# Substitutions in a minibinder against a Brevibacillus recombinase family protein

The target, a Brevibacillus recombinase family protein or possibly one domain of it: MKMIGVYSRTATKDEEAIKLQKEKCLMLIEKGRKVIFFTDNGVSGLENDRDGIAAMFEVARHNALERVIAVEPSRFSRDTNELSRIESDLRKYGVIIQYADTSTSDTVLLH

The starting minibinder, 65 residues long: MTIEELSVEMLKKYPNNVEVALLDEDIPIFKYDEDEGKLYLIEVDEDGNETIYEISEEEAAYYLQ

Predicted complex (target, then binder):
């Protein structure tokens, strides 16, 4: 059974903020699922080389991710062009994207 | 490579960025410590107490099956 990814990031090291992001995302996941956390703690959303992002795409390339959840889009990147590229690449690997802080309308999945 | 084997490989390859959890009643969490070269399972009991076990890669793959 494919895993569900949870991506977390803070610009400055903050273990409690990472924990809160993880908890919010876990509320969207049914019991009995396997979850893989990808974390970039203390890494700017404008940096090019993020190991948590690299790990996420490595798992996605193995066809092992059903979906990936973040609290909101800027966790992936604060650069709008890079965010669009990350979302497009995830969808190319067949990965569904969810955002925990959105209302019931999730434009990444439905629009 | 199985998804279970990939999980263990990713824990080892990205020890500062990757954790794996099973969303069961206790939510066991798997983490690799690169300084010690050891894989750990963290379990939380009903009273909120954490217990940390050193486990083998084979045991982790079994749990993650």
């Amino acid at each position: 059974m494919k895993m569900i990814g949870v991506y977390s990031r803070t610009a400055t090291k903050d273990e409690e903020a990472i924990k809160l992001q993880k908890e919010k995302c876990l509320m969207l996941i049914e019991k009995g699922r396997k979850v893989i956390f990808f974390t970039d703690n203390g890494v700017s959303g404008l940096e090019n080389d993020r190991d948590g992002i690299a790990a996420m795409f490595e798992v996605a390339r193995h066809n092992a991710l059903e979906r990936v959840i973040a609290v909101e889009p800027s966790r992936f990147s604060r650069d709008t062009n890079e965010l669009s590229r990350i979302e497009s690449d995830l969808r190319k690997y067949g990965v569904i994207i969810q955002y925990a802080d959105t209302s019931t309308s999730d434009t990444v999945l439905l629009h | 490579m199985t998804i279970e084997e990939l999980s263990v490989e990713m824990l080892k390859k990205y020890p500062n960025n990757v954790e794996v959890a099973l969303l069961d009643e206790d939510i066991p969490i798997f983490k690799y410590d690169e300084d010690e070269g050891k894989l750990y399972l963290i379990e939380v009991d009903e009273d909120g107490n954490e217990t940390i076990y050193e486990i083998s890669e084979e045991e982790a793959a079994y749990y993650l099956q």

The site centers on a target strand running from G32 to D40. The binder lays its first strand alongside it, forming backbone hydrogen bonds, while its first helix rests against the target helix carrying A55, E58, V59 and H62. All structures here are generated by modelling, and all binding effects are predicted from them rather than measured.

Each mutant is compared with the template, meaning the best design so far. Substitutions are always in the binder.

## The paired strands and their surroundings

Problem: For the L23N+D24K mutant, indicate the direction of any change in binding to the target.

Solution: Upward: predicted binding improves, and this mutant becomes the template. Binder L23, at the end of the first strand, lies against target L26, I29 and V35. Asparagine keeps only the I29 packing, but adds hydrogen bonds to the backbone of target I29 and E30 and preserves the pairing with target G32 and R33. In the adjoining binder loop, neither D24 nor K24 makes a lasting contact. This comparison cannot assign the gain to either substitution.

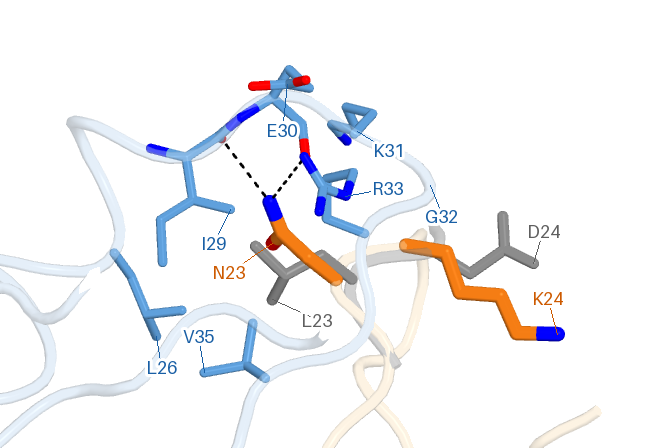
L23N+D24K, with old side chains in gray, new ones in orange and target residues, including L26, I29, E30 and V35, in blue. Throughout, dashed lines are the polar contacts of just the one model drawn; the text goes by what most predictions agree on, which may be fewer bonds.

Problem: What is the verdict on E4Q?

Solution: Neutral, by prediction, so the template stays. Binder E4, on the first helix, forms a salt bridge with target K34, whereas uncharged glutamine only grazes that lysine. The bridge seems to contribute little, as often happens when water competes for the charged groups.

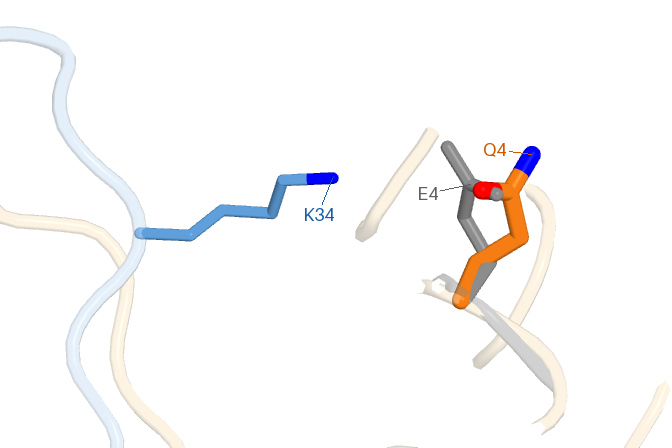
E4Q beside target K34.

Problem: Would you expect V20W to help this binder engage the target?

Solution: No, it is predicted to hinder engagement and is dropped. Binder V20 sits mid-strand against target I36. Tryptophan leans on target K34 instead, while binder L64 loses its packing on that lysine and the backbone of binder Q65 gains a hydrogen bond to it. The large ring probably fits poorly in a space that suits a compact, branched side chain.

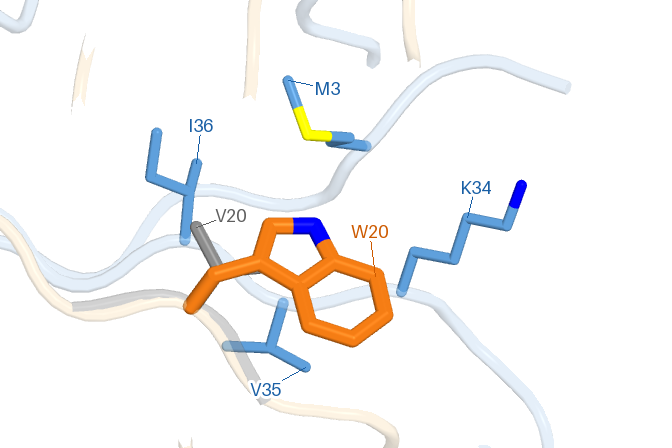
V20W among target M3, K34, V35 and I36.

Problem: If E4D+A21W were the only difference from the template, would binding remain the same?

Solution: No, it is expected to decrease, and the template stands. Binder D4 keeps the salt bridge to target K34. In the binder strand, W21 retains alanine's backbone bond to target V35 and contact with target F37, and also reaches target L26. Nearby, binder N23 loses its packing against target I29. Crowding by tryptophan is plausible, though its effect cannot be separated from that of E4D.

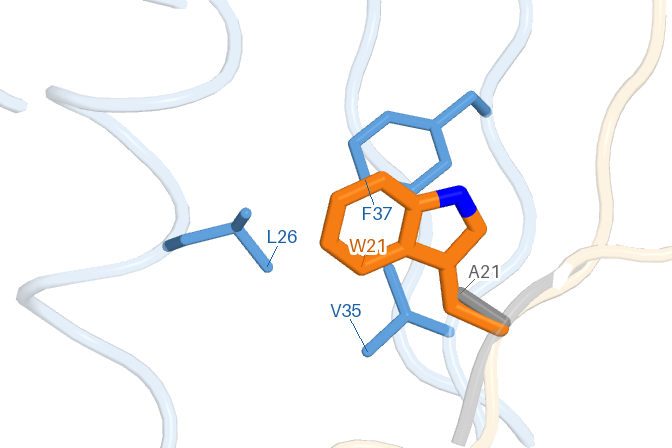
A21W with target L26, V35 and F37.

## The target helix around E58

Problem: Is binding lost with Y14E?

Solution: No, predicted binding is preserved, though without a gain the template is unchanged. Binder Y14, in the loop after the first helix, covers target D51 and A55 and hydrogen bonds to target E58. Glutamate gives these up and puts a negative charge near target D51. Binder K13 also loses its packing on target E58, and binder N17 its hydrogen bond to target D40. The contacts do not explain why this costs so little.

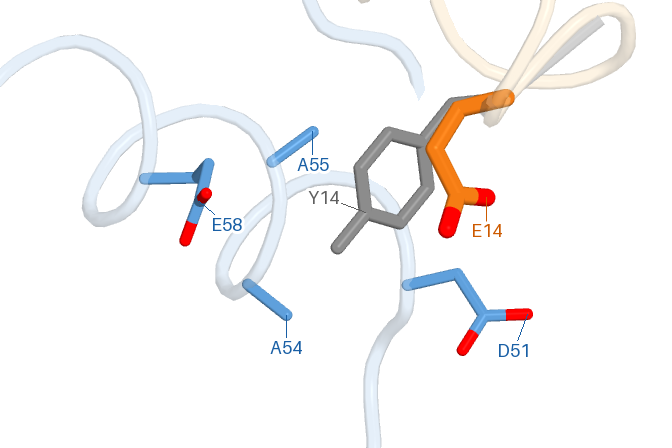
Y14E facing target D51, A54, A55 and E58.

Problem: For the K13E mutant, which way does binding move, if at all?

Solution: There is no directional change in the prediction, and the template keeps lysine. Binder K13, at the end of the first helix, rests on target E58 and forms a salt bridge with it. Glutamate replaces that attraction with neighboring negative charges. Tolerance of a charge reversal suggests that this pair carries little of the interface.

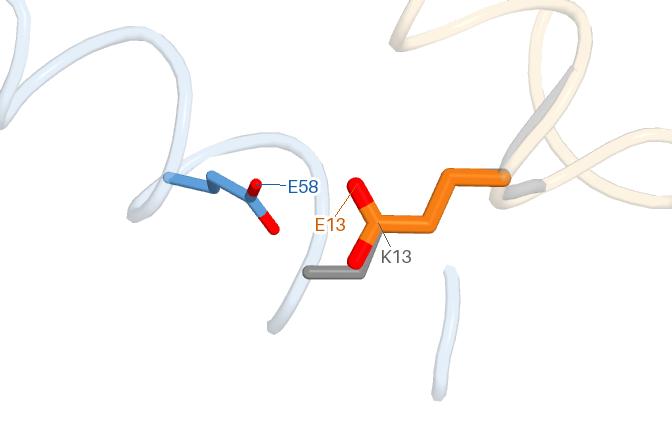
K13E next to target E58.

## The binder's second strand and first helix

Problem: What is the verdict on P28H?

Solution: Beneficial in the model, and the mutant becomes the template. Position 28 lies in the binder's second strand, where neither residue holds a steady contact with the target. Elsewhere, binder E4 loses its salt bridge to target K34, and binder N23 loses its packing on target I29 and its bond to the target E30 backbone. These losses do not explain a gain. Proline lacks a backbone NH and often disrupts strands, so replacing it may help the binder's own sheet.

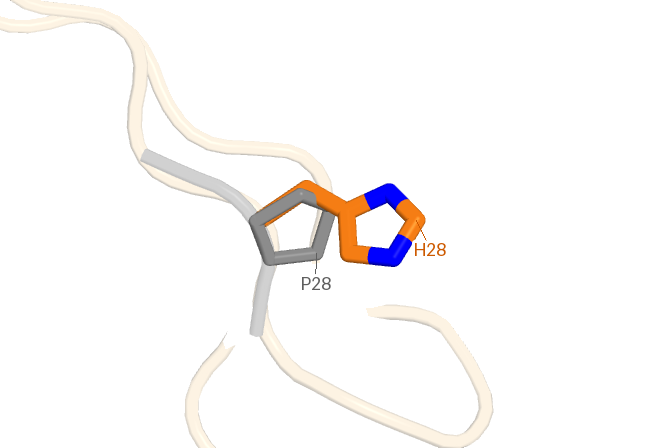
P28H, with no target residue near enough to be drawn.

Problem: Would you expect E4N to help the binder engage the target?

Solution: No, the prediction is that it hinders engagement, so E4 stays. In this template, binder E4 only brushes target K34, while asparagine makes a hydrogen bond to it. The new bond does not account for the decline. Asparagine is a poor helix former and may unsettle the binder's first helix.

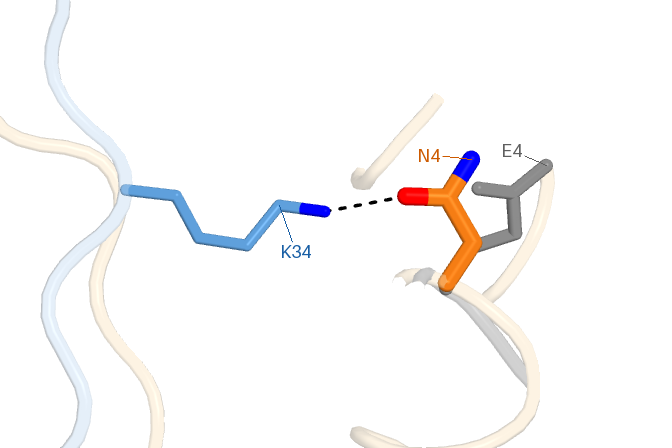
E4N beside target K34.

## The first strand and the binder's loops

Problem: If Y14D were the only difference from the template, would binding remain the same?

Solution: Yes, computed binding stays about the same, and the template is retained. The short aspartate gives up tyrosine's contacts with target D51 and E58 and scarcely reaches target A55. Binder N17 gains packing on target G52, while binder K13 and V18 lose theirs on target E58 and F38, respectively. Together with Y14E, this suggests that the aromatic ring is dispensable.

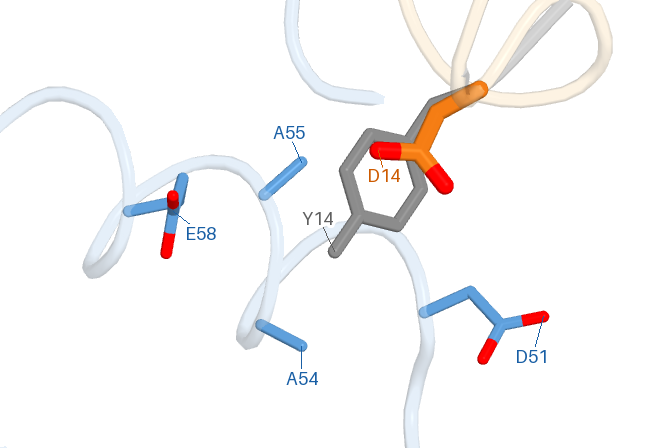
Y14D facing target D51, A54, A55 and E58.

Problem: Is binding lost with L22I+K24L?

Solution: Yes, predicted binding declines, and neither substitution is kept. Binder L22 packs against target K34 from the first strand, whereas isoleucine merely skims target R33. In the binder loop, K24 makes glancing contact with target K31, and L24 does little more with target K31 and G32. The cost could come from the lost packing, from trading a charged loop residue for a hydrophobic one, or from both.

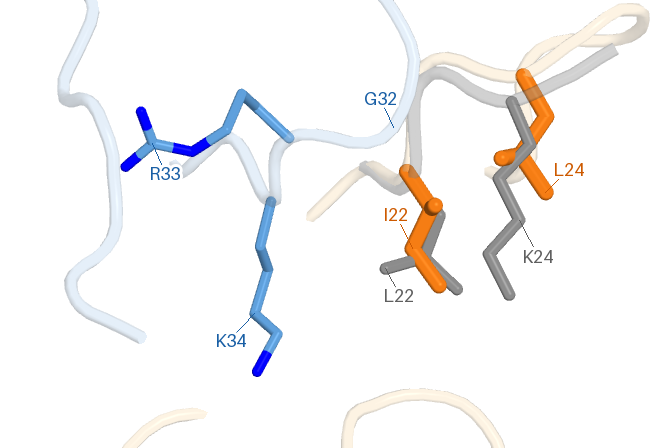
L22I+K24L alongside target G32, R33 and K34.

Problem: For the N23L mutant, indicate the direction of any change in binding.

Solution: Upward: modelled binding improves, and this becomes the template. Binder N23 has by now only its backbone bonds to target G32 and R33. Leucine keeps those and again covers target L26, I29 and V35, a hydrophobic patch that probably favors a nonpolar partner. This return to the starting residue hints that D24K supplies the gain in L23N+D24K, although P28H has since changed the background.

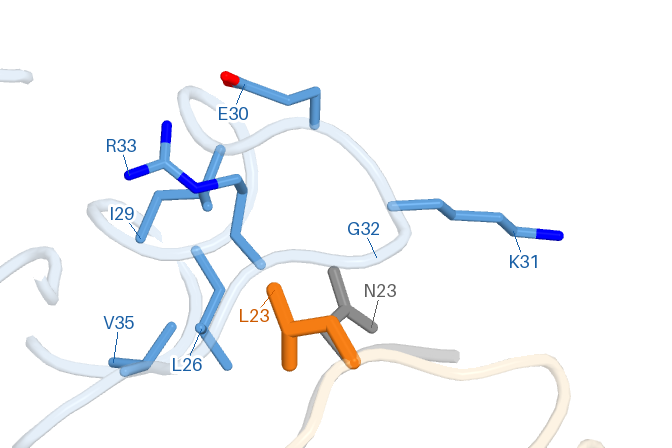
N23L with target L26, I29, G32, R33 and V35.

Problem: What is the verdict on E46K?

Solution: Neutral in the prediction, so it is not adopted. Position 46 lies in a binder loop, and neither glutamate nor lysine engages the target consistently. Simply making the binder more positive does not appear to be enough.

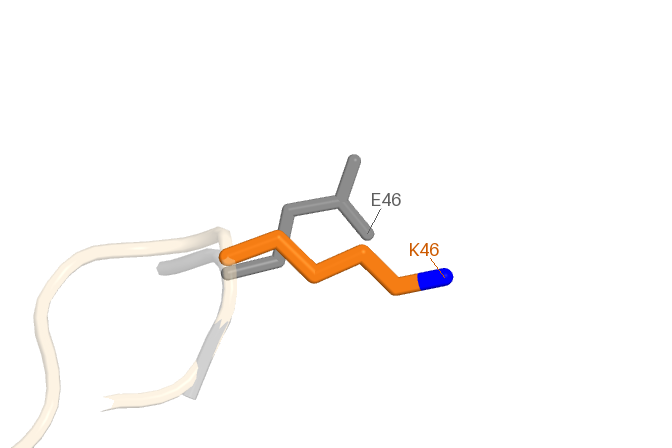
E46K, with no target residue close enough to show.

## The first helix and the strand pairing

Problem: Would you expect K13V to help the binder engage the target?

Solution: No, predicted engagement seems unaffected, and K13 remains. Valine has no lasting target contact, so the salt bridge and packing with target E58 disappear, as does the hydrogen bond from binder Y14 to that residue. As with K13E, the polar contacts around target E58 look optional.

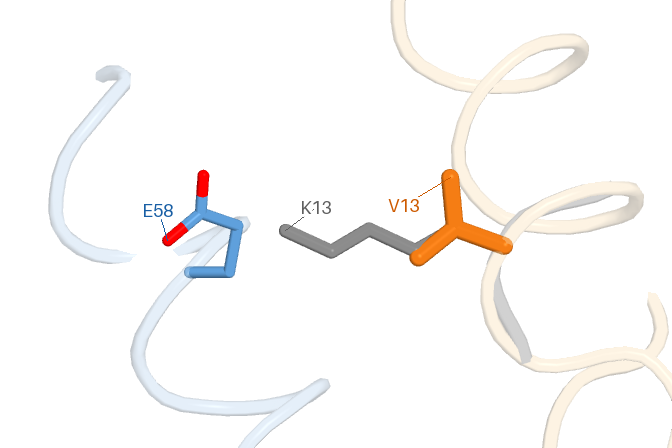
K13V near target E58.

Problem: If S7R+E19T were the only difference from the template, would binding remain the same?

Solution: No, it is predicted to fall sharply, and the mutant is discarded. On the binder's first helix, S7 lightly touches target M3 and K34. Arginine presses against both and hydrogen bonds to the target M1 backbone, but brings its positive charge close to target K34. Binder I3 loses its packing on target M3. Binder L64 loses its packing and backbone bond to target K34, which bonds to the backbone of binder Q65 instead.

In the binder strand, T19 keeps the backbone pairing with target F37 but lacks glutamate's packing on that ring and its salt bridge to target K22. Crowding and repulsion around the arginine, the lost glutamate contacts, or both could be responsible.

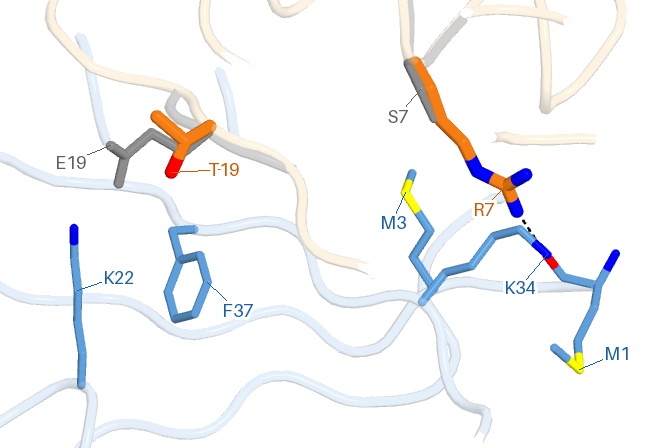
S7R+E19T with target M1, M3, K22, K34 and F37.

Problem: Is binding lost with L6I?

Solution: No, it is preserved in the model, and the template stays. From the first helix, binder L6 touches target V59 and H62. Isoleucine keeps only the H62 contact, and binder I3 loses its packing on target A64. This patch apparently tolerates a modest change in hydrophobic shape.

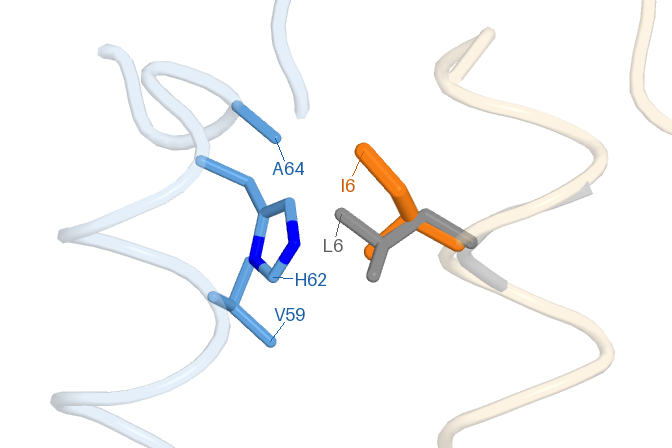
L6I with target V59, H62 and A64.

Problem: For the E19L+A21E mutant, which way does binding move, if at all?

Solution: Downward: computed binding deteriorates, so the pair is set aside. Binder L19 keeps the backbone bond and packing with target F37 but cannot form the salt bridge to target K22. Binder E21 remains paired with target V35 and adds contact with target F37, placing a charge beside hydrophobic residues. Either the missing bridge or the cost of stripping water from E21 could explain the decline.

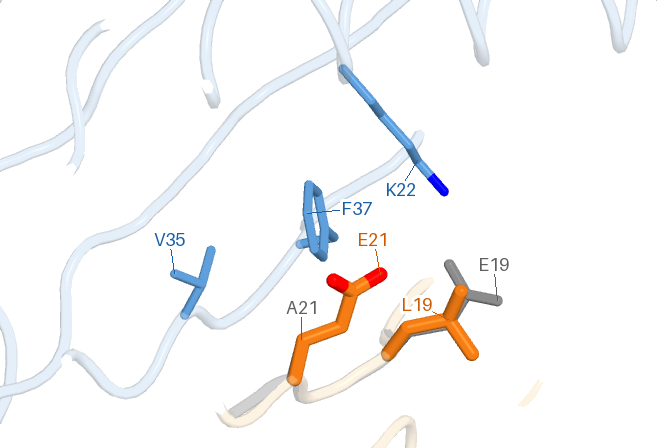
E19L+A21E opposite target K22, V35 and F37.

Problem: What is the verdict on E4Q in the present template?

Solution: Neutral again by prediction, and it is not carried forward. Both glutamate and glutamine make only marginal contact with target K34. Both also suit a helix better than asparagine does, which may be why E4Q is tolerated while E4N is not.

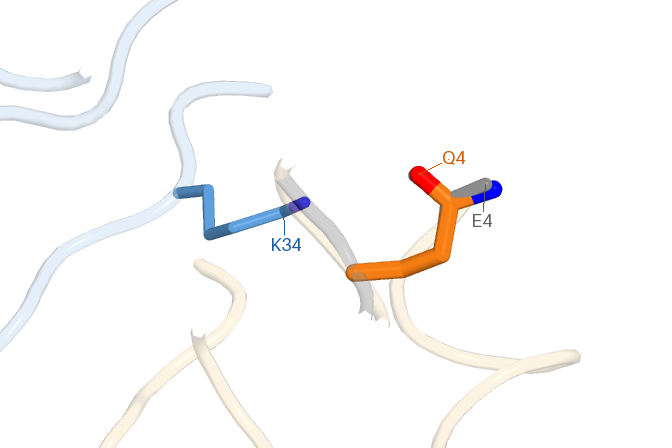
E4Q near target K34.

## The whole interface

The best design overall is the template produced by N23L: MTIEELSVEMLKKYPNNVEVALLKEDIHIFKYDEDEGKLYLIEVDEDGNETIYEISEEEAAYYLQ

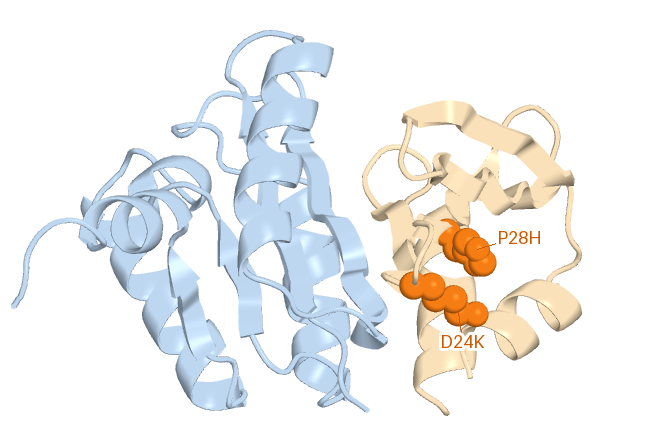
The whole final complex, with the target in pale blue, the binder in pale orange and the side chains that differ from the start as orange spheres.

This design differs from the start only by D24K+P28H, yet it is predicted to bind far better, with a confidently modelled interface. Neither new side chain makes a firm target contact, so the benefit is probably indirect, perhaps through the binder's fold.

The predictions favor a binder strand whose backbone pairs with the target through binder N17, E19, A21 and L23, supported by a second strand with histidine rather than proline at 28. The clearest side-chain preferences are leucine at 23, over target L26, I29 and V35, and compact valine rather than tryptophan at 20, against target I36. Less direct evidence from paired substitutions supports keeping a small residue at 7 and 21, glutamate at 19 for target K22, leucine at 22 for target K34, and lysine at 24. Hydrophobic binder residues I3, L6, M10 and L64 complete the modelled interface, though only L6 is varied here.

The predictions are largely indifferent to the substitutions tried at binder positions 13, 14 and 46. They argue against asparagine at helix position 4 and great bulk at 20 and, more tentatively, against a bulky or charged residue at 21 and a long, positive side chain crowding target K34.